Researcher: The target is a bacterial aldo/keto reductase, possibly just one domain of it: RRANAILGEAGFAVSAVQNHYSLLYRSSEYAGILDYCRNNNMTFFAYMVLEQGALSGRYNTTRPMPVGSDRAVKYNPVLPQLEELTKAMAEMGKEKNASVAQVAIAWAISKGAVPLIGATKVQHVLDAAKASTFMLDNDEIKRLESLADDAGIDTRGSWEASMELIS

The starting nanobody, numbered sequentially along its chain, is: QVQLQESGGGLVQAGGSLRLSCAASGSSIINRFVGWYRQAPGKQREFVAISWVGATAYAGSVKGRFTISRDNAKNTVYLQMNSLEPEDTAVYYCNVRQGNNLYWGQGTQVTVSA

Here is the predicted structure of the unmutated complex.
């Protein structure tokens, strides 16, 4: 409501919202922004659905992200906490002939978000296409969300953390 | 609550072309995943093509021959099918995904004769 409420008072309407949204970062959902978009025929675009690869199934404690990157600094220390979540995603993916990444994307789609996938990377387009073709049932969604909550990981960037303190 | 109606199917000779339409009503399909699937007799329904937010993807068996497109003003999605083969014979369905809901049309028959 924050941006749209201000624009609505000035006689404008916002047709879309773009926010960070993933199994590990659900701030827009808890703030009611996701429901607001659904109820007002607005599109919610989710970015960082895969948390820079942390939710891809590619990395774990024995195969961490390559050292020397900002993402390795952020995510490698918390890969142990992600293991139960990514294991459950892999099990669900096996039943659906889908990857861990595709399960993460399918979860975001099931919540009513449209994942922002770079059109110039063929693999990302194919992952989104596959994720849109299968459904997660309510028990699967609840399990992923519970495991993500139990992981207790703060995935906010410094500017995102600052914005949440202000709000 | 979106309703979908396919049209444009029919009988065509191998090498020919058809254009399928999927008209949506009840809700806008802008920025939604809209796909085409097909089911041949005795087989599982299979993916053909999908479109969303400036992106498309195709099954390998139809890539280069089929093109998905949209007309947002008409709330309609199309499947242009060129160089048709007998193996393309099936009932073609469109769908749209809205959150954790998947809406299907009734299907349109495509028959490709040798």
């Amino acid at each position: 409501r924050r941006a749209n409420a201000i624009l609505g008072e000035a006689g404008f309407a916002v047709s879309a919202v773009q926010n960070h949204y993933s199994l590990l970062y659900r701030s827009s959902e808890y703030a009611g922004i996701l429901d607001y978009c659904r109820n007002n025929n607005m599109t919610f675009f989710a970015y960082m659905v895969l948390e820079q690869g942390a939710l891809s199934g590619r990395y774990n404690t024995t195969r961490p992200m390559p050292v020397g990157s900002d993402r390795a600094v952020k995510y490698n220390p918390v890969l142990p906490q992600l293991e139960e979540l990514t294991k459950a995603m892999a099990e669900m993916g096996k039943e659906k002939n889908a990857s861990v990444a595709q399960v993460a994307i399918a979860w975001a789609i099931s919540k009513g978000a449209v994942p922002l996938i770079g059109a110039t990377k063929v693999q990302h387009v194919l992952d989104a296409a596959k994720a849109s073709t299968f459904m997660l049932d309510n028990d699967e969604i609840k399990r992923l969300e519970s495991l993500a909550d139990d992981a207790g990981i703060d995935t906010r960037g410094s500017w995102e953390a600052s914005m949440e303190l202000i709000s | 609550q979106v309703q979908l109606q396919e049209s444009g199917g029919g009988l065509v000779q191998a090498g020919g072309s058809l254009r399928l339409s999927c008209a949506a009503s009840g809700s806008s399909i802008i920025n939604r995943f809209v796909g085409w699937y097909r089911q041949a007799p005795g087989k599982q329904r299979e993916f053909v093509a999908i479109s969303w937010v400036g992106a498309t993807a195709y099954a390998g068996s139809v890539k280069g021959r089929f093109t998905i497109s949209r007309d947002n003003a008409k709330n309609t999605v199309y499947l242009q099918m060129n160089s048709l083969e007998p193996e393309d014979t099936a009932v073609y369905y469109c769908n749209v995904r809205q959150g954790n809901n998947l809406y299907w049309g009734q299907g349109t028959q495509v028959t490709v004769s040798a």

Modeller: All structures and outcomes here are computed, so each statement about binding is a prediction from a modelled interface rather than a measurement.

Researcher: The first round is F33->Y/T56->N, in the binder's CDR1 and CDR2. How does it fare?

Modeller: The pair is predicted to be very harmful. F33 lies against the target's I109, P115 and S132, while T56 only grazes its V125. The variant has no reliable placement. Tyrosine's hydroxyl may suit that largely nonpolar patch poorly, but either mutation could be responsible.

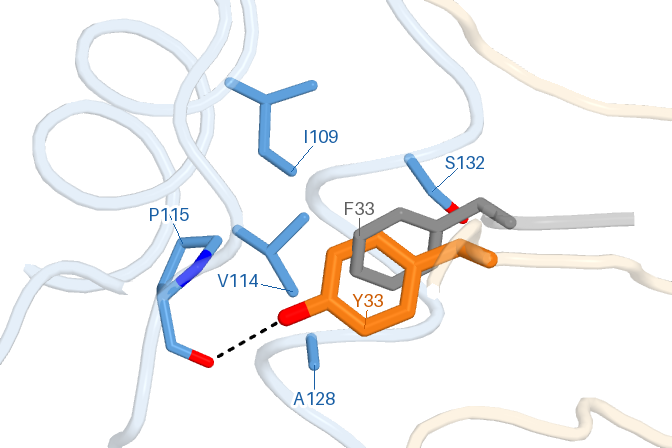
F33->Y, with the old side chain gray, the new one orange, and target residues including I109, P115 and S132 blue. In every panel, a dashed line is a polar contact in that particular model; the text counts only contacts that most of the models share.

Researcher: What about A57->G in CDR2?

Modeller: That is computed to be unfavorable. A57 brushes the target's helical V125, L126 and A129. Glycine keeps no consistent contact, and the binder's W52 also loses A129. Removing the methyl group probably loosens this part of the interface.

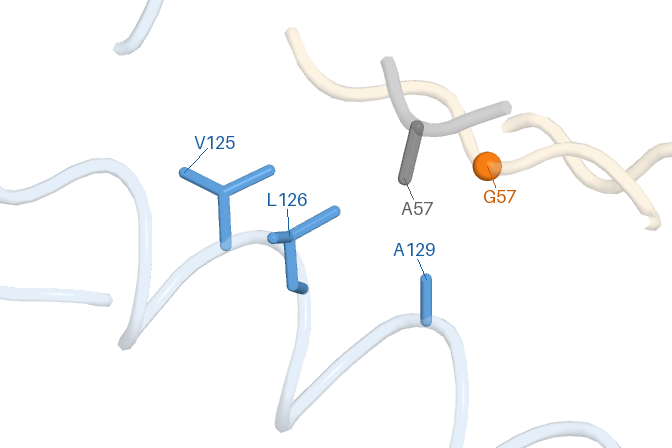
A57->G beside target residues V125, L126 and A129.

Researcher: And F33->L by itself?

Modeller: It is predicted to be strongly harmful. The model can no longer position the binder with confidence. Leucine is still hydrophobic, which suggests that covering the target's I109, P115 and S132 takes a broad, flat ring.

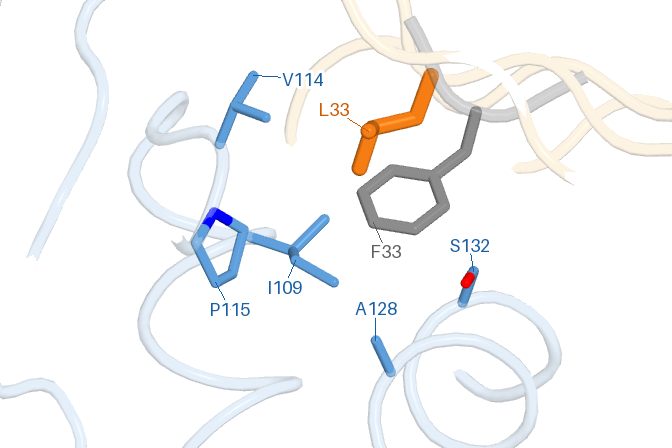
F33->L with target residues I109, P115 and S132.

Researcher: What does N100->F do in CDR3?

Modeller: This mutation is computed to be highly unfavorable. N100 rests on the target's S110 and M135 and hydrogen-bonds to the backbone of its L136. Phenylalanine's bulky ring cannot form that bond, which may be why no dependable binding mode emerges.

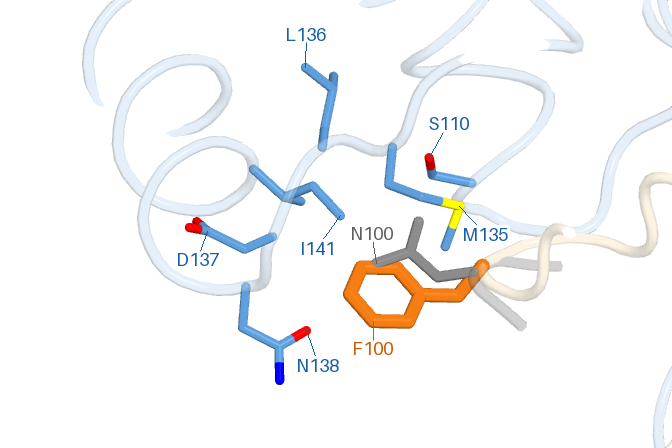
N100->F near target residues S110, M135 and L136.

Researcher: How about R32->N/G99->D, in CDR1 and CDR3?

Modeller: Together they are predicted to be harmful. In the parent sequence, R32 just reaches the target's N41, and G99 skims its I109, S110 and G112. The variant's placement is uncertain, and such faint contacts don't reveal which mutation matters.

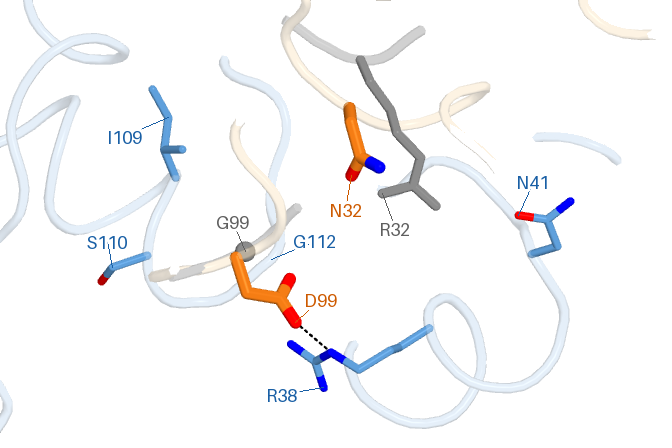
R32->N/G99->D with target residues R38, N41, I109, S110 and G112.

Researcher: What happens with N100->D?

Modeller: It is predicted to be very harmful, with no trustworthy model of the complex. Aspartate has nearly asparagine's shape, but it is charged and its side chain cannot donate a hydrogen bond. I infer that the target's L136 backbone needs a donor here, which phenylalanine also lacks.

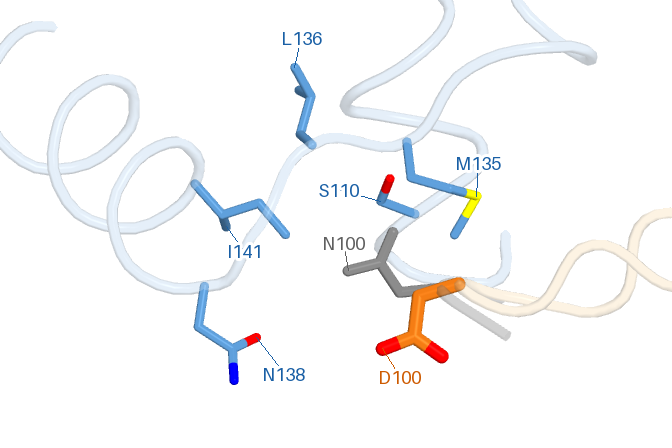
N100->D beside target residues S110, M135 and L136.

Researcher: And W52->Y/N100->F, in CDR2 and CDR3?

Modeller: The combination is computed to be strongly unfavorable. W52 normally covers the target's V125, A128 and A129, but this variant cannot be placed reliably. Tyrosine offers less nonpolar surface, yet N100->F alone already does comparable damage, so the effect of W52->Y remains unknown.

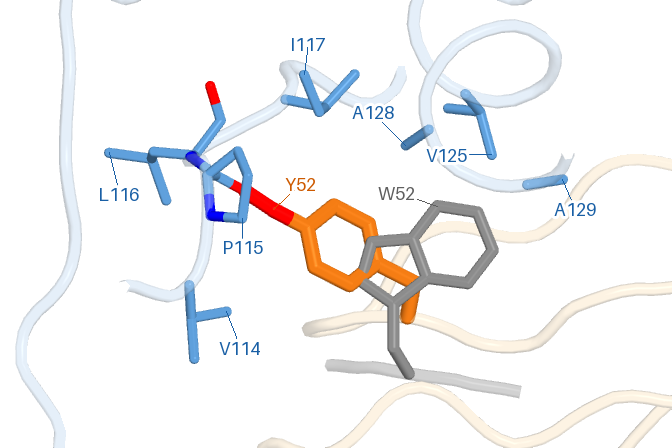
W52->Y with target residues V125, A128 and A129.

Researcher: What comes of L102->M in CDR3?

Modeller: That is predicted to be helpful. L102 hardly reaches the target's M135, whereas methionine settles against both T133 and M135, although the binder's R97 gives up its own contact with M135. A longer, unbranched side chain probably follows this surface more closely. M102 joins the parent sequence.

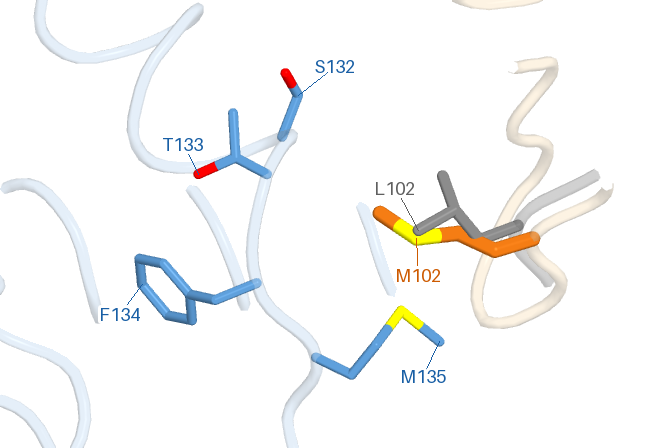
L102->M next to target residues T133 and M135.

Researcher: How does G99->R compare with that parent?

Modeller: It is computed to be unfavorable. Arginine reaches further than glycine and presses against the target's G112 and R38, bringing like charges together. Repulsion may contribute, but the earlier variant with aspartate here also fared worse, so the position may simply prefer glycine's small size or flexibility.

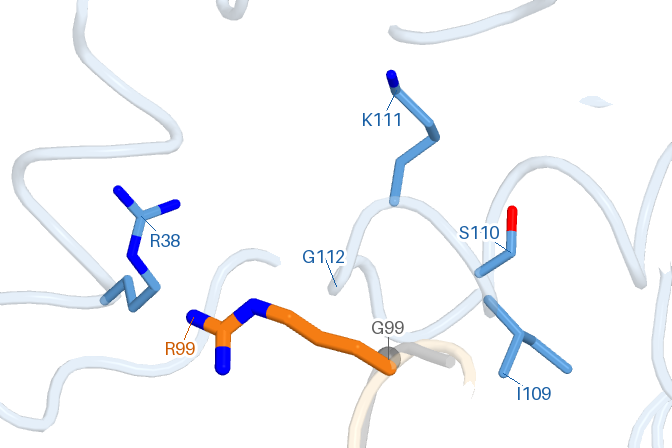
G99->R with target residues R38, S110 and G112.

Researcher: What about N100->P/M102->L?

Modeller: This pair is predicted to be severely harmful, and its position on the target is unresolved. Proline removes the amide that bonds to the target's L136 and restricts the loop's backbone. Leucine undoes the methionine that improved contact with the target's T133 and M135. Both plausibly contribute.

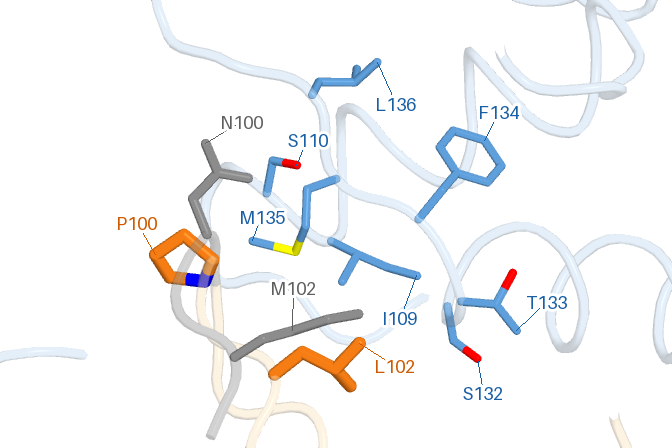
N100->P/M102->L among target residues S110, T133, M135 and L136.

Researcher: Take F33->W/A57->V. What is the outcome?

Modeller: These mutations are computed to be favorable. Tryptophan keeps phenylalanine's contacts with the target's I109, P115 and S132, and trades V114 for A128. Valine sits firmly on the target's V125 and A129, which alanine only brushed. Elsewhere, the binder's N31 stops packing against the target's T43. Fuller nonpolar coverage is a likely explanation, though neither mutation can be credited separately. Both enter the parent sequence.

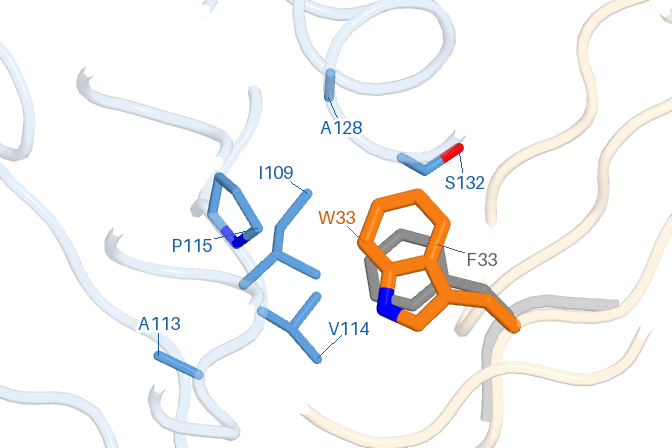
F33->W with target residues I109, V114, P115, A128 and S132.

Researcher: And R32->K in CDR1?

Modeller: The swap is predicted to be helpful, so K32 is carried forward. Both side chains are positively charged, and neither touches the target consistently in this background. The contacts don't explain the gain.

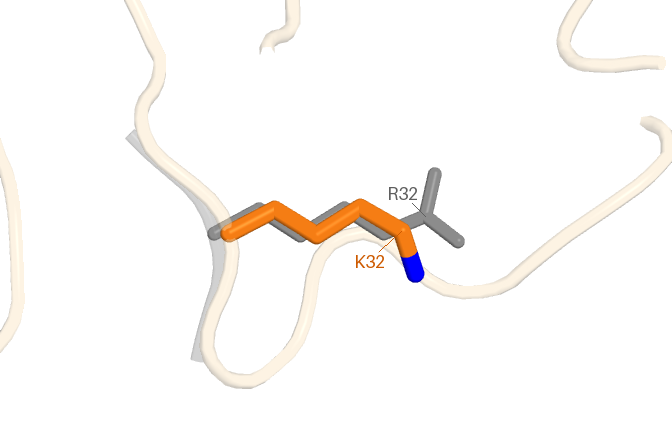
R32->K, with no target residue close enough to be drawn.

Researcher: What does M102->P do?

Modeller: It is computed to be highly unfavorable. In the current parent, methionine lies on the target's M135, and with proline the model finds no convincing arrangement. The short ring probably lacks the reach, and it may distort the base of CDR3.

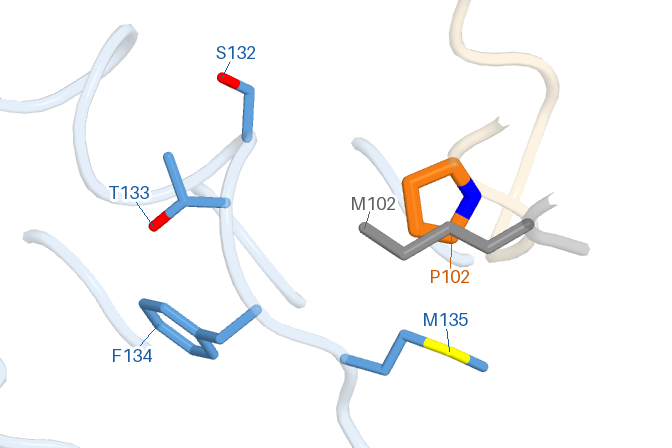
M102->P near target residues T133 and M135.

Researcher: How about I50->Y in CDR2?

Modeller: That mutation is predicted to be very harmful. I50 fits against A129 on a target helix, while the tyrosine variant has no reliable placement. A long, rigid ring may be too much for the space that isoleucine fills.

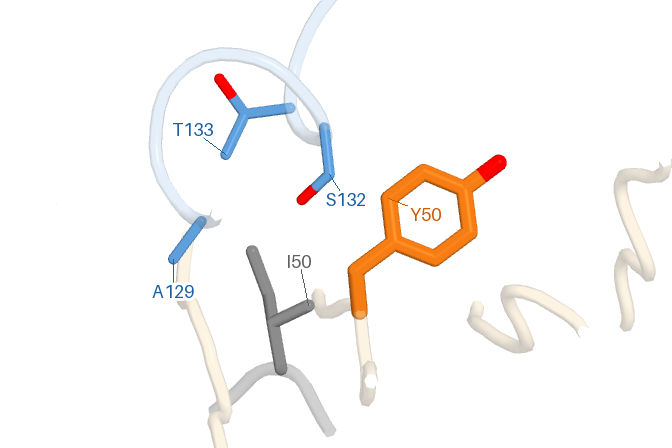
I50->Y facing target residues A129, S132 and T133.

Researcher: And N31->Y/V53->L, in CDR1 and CDR2?

Modeller: The pair is computed to be strongly unfavorable. N31 hydrogen-bonds to the target's T43 and the backbone of its N41, and V53 leans on its F45, in a strand. The variant's binding mode is uncertain. Lost hydrogen bonds or crowding by the larger side chains could explain it, but the mutations' effects can't be separated.

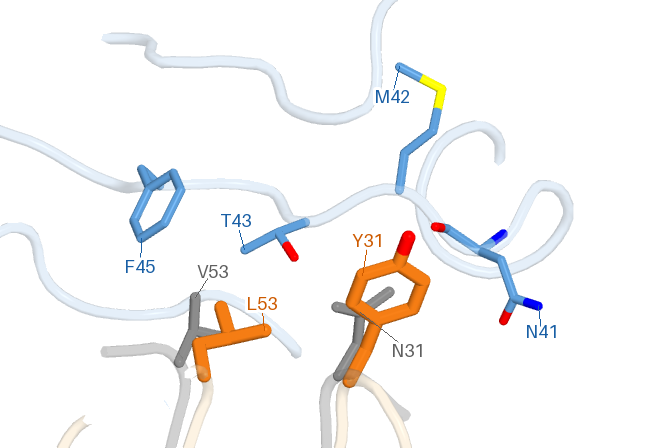
N31->Y/V53->L, laid onto the parent's pose, with target residues N41, T43 and F45.

Researcher: Which design comes out best overall?

Modeller: The one carrying R32->K/F33->W/A57->V/L102->M. It is predicted to be a large improvement on the start, with a confidently modelled interface. Its sequence is: QVQLQESGGGLVQAGGSLRLSCAASGSSIINKWVGWYRQAPGKQREFVAISWVGATVYAGSVKGRFTISRDNAKNTVYLQMNSLEPEDTAVYYCNVRQGNNMYWGQGTQVTVSA

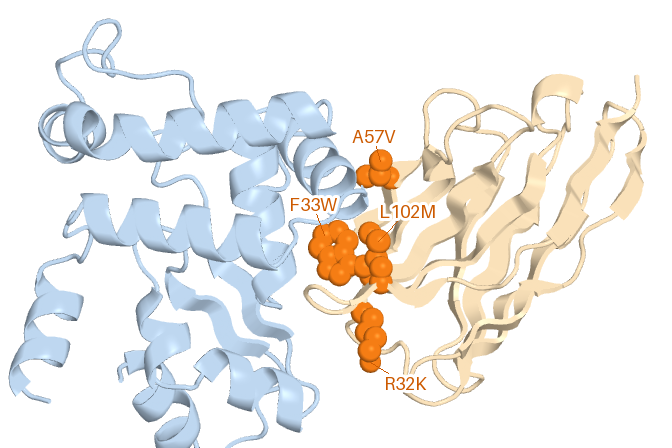
The whole final complex, with the target pale blue, the binder pale orange and the side chains that differ from the start as orange spheres.

Researcher: So what does this target want from a binder?

Modeller: The predictions favor a close-fitting nonpolar core with hydrogen bonds around it. Binder position 33 suits a large aromatic ring, tryptophan in the best design, over the target's I109, P115, A128 and S132. The binder's I50, W52 and V57 cover the helix from V125 to A129, and its V53 meets F45. Its framework residues Y37 and F47 rest on the target's T133, and its flexible M102 on M135.

Among the polar contacts, binder position 100 favors asparagine, which bonds to the target's L136 backbone while its own backbone pairs with S110. The binder's N31 bonds to N41 and T43. Its R97, never varied, lies on I109 and bonds to the backbone of S132 and F134. Lysine is preferred to arginine at binder position 32, for no visible reason.

The predictions argue against leucine at binder position 33, tyrosine at 50, glycine at 57, arginine at 99 beside the target's R38, proline at 102, and giving up the asparagine at 100.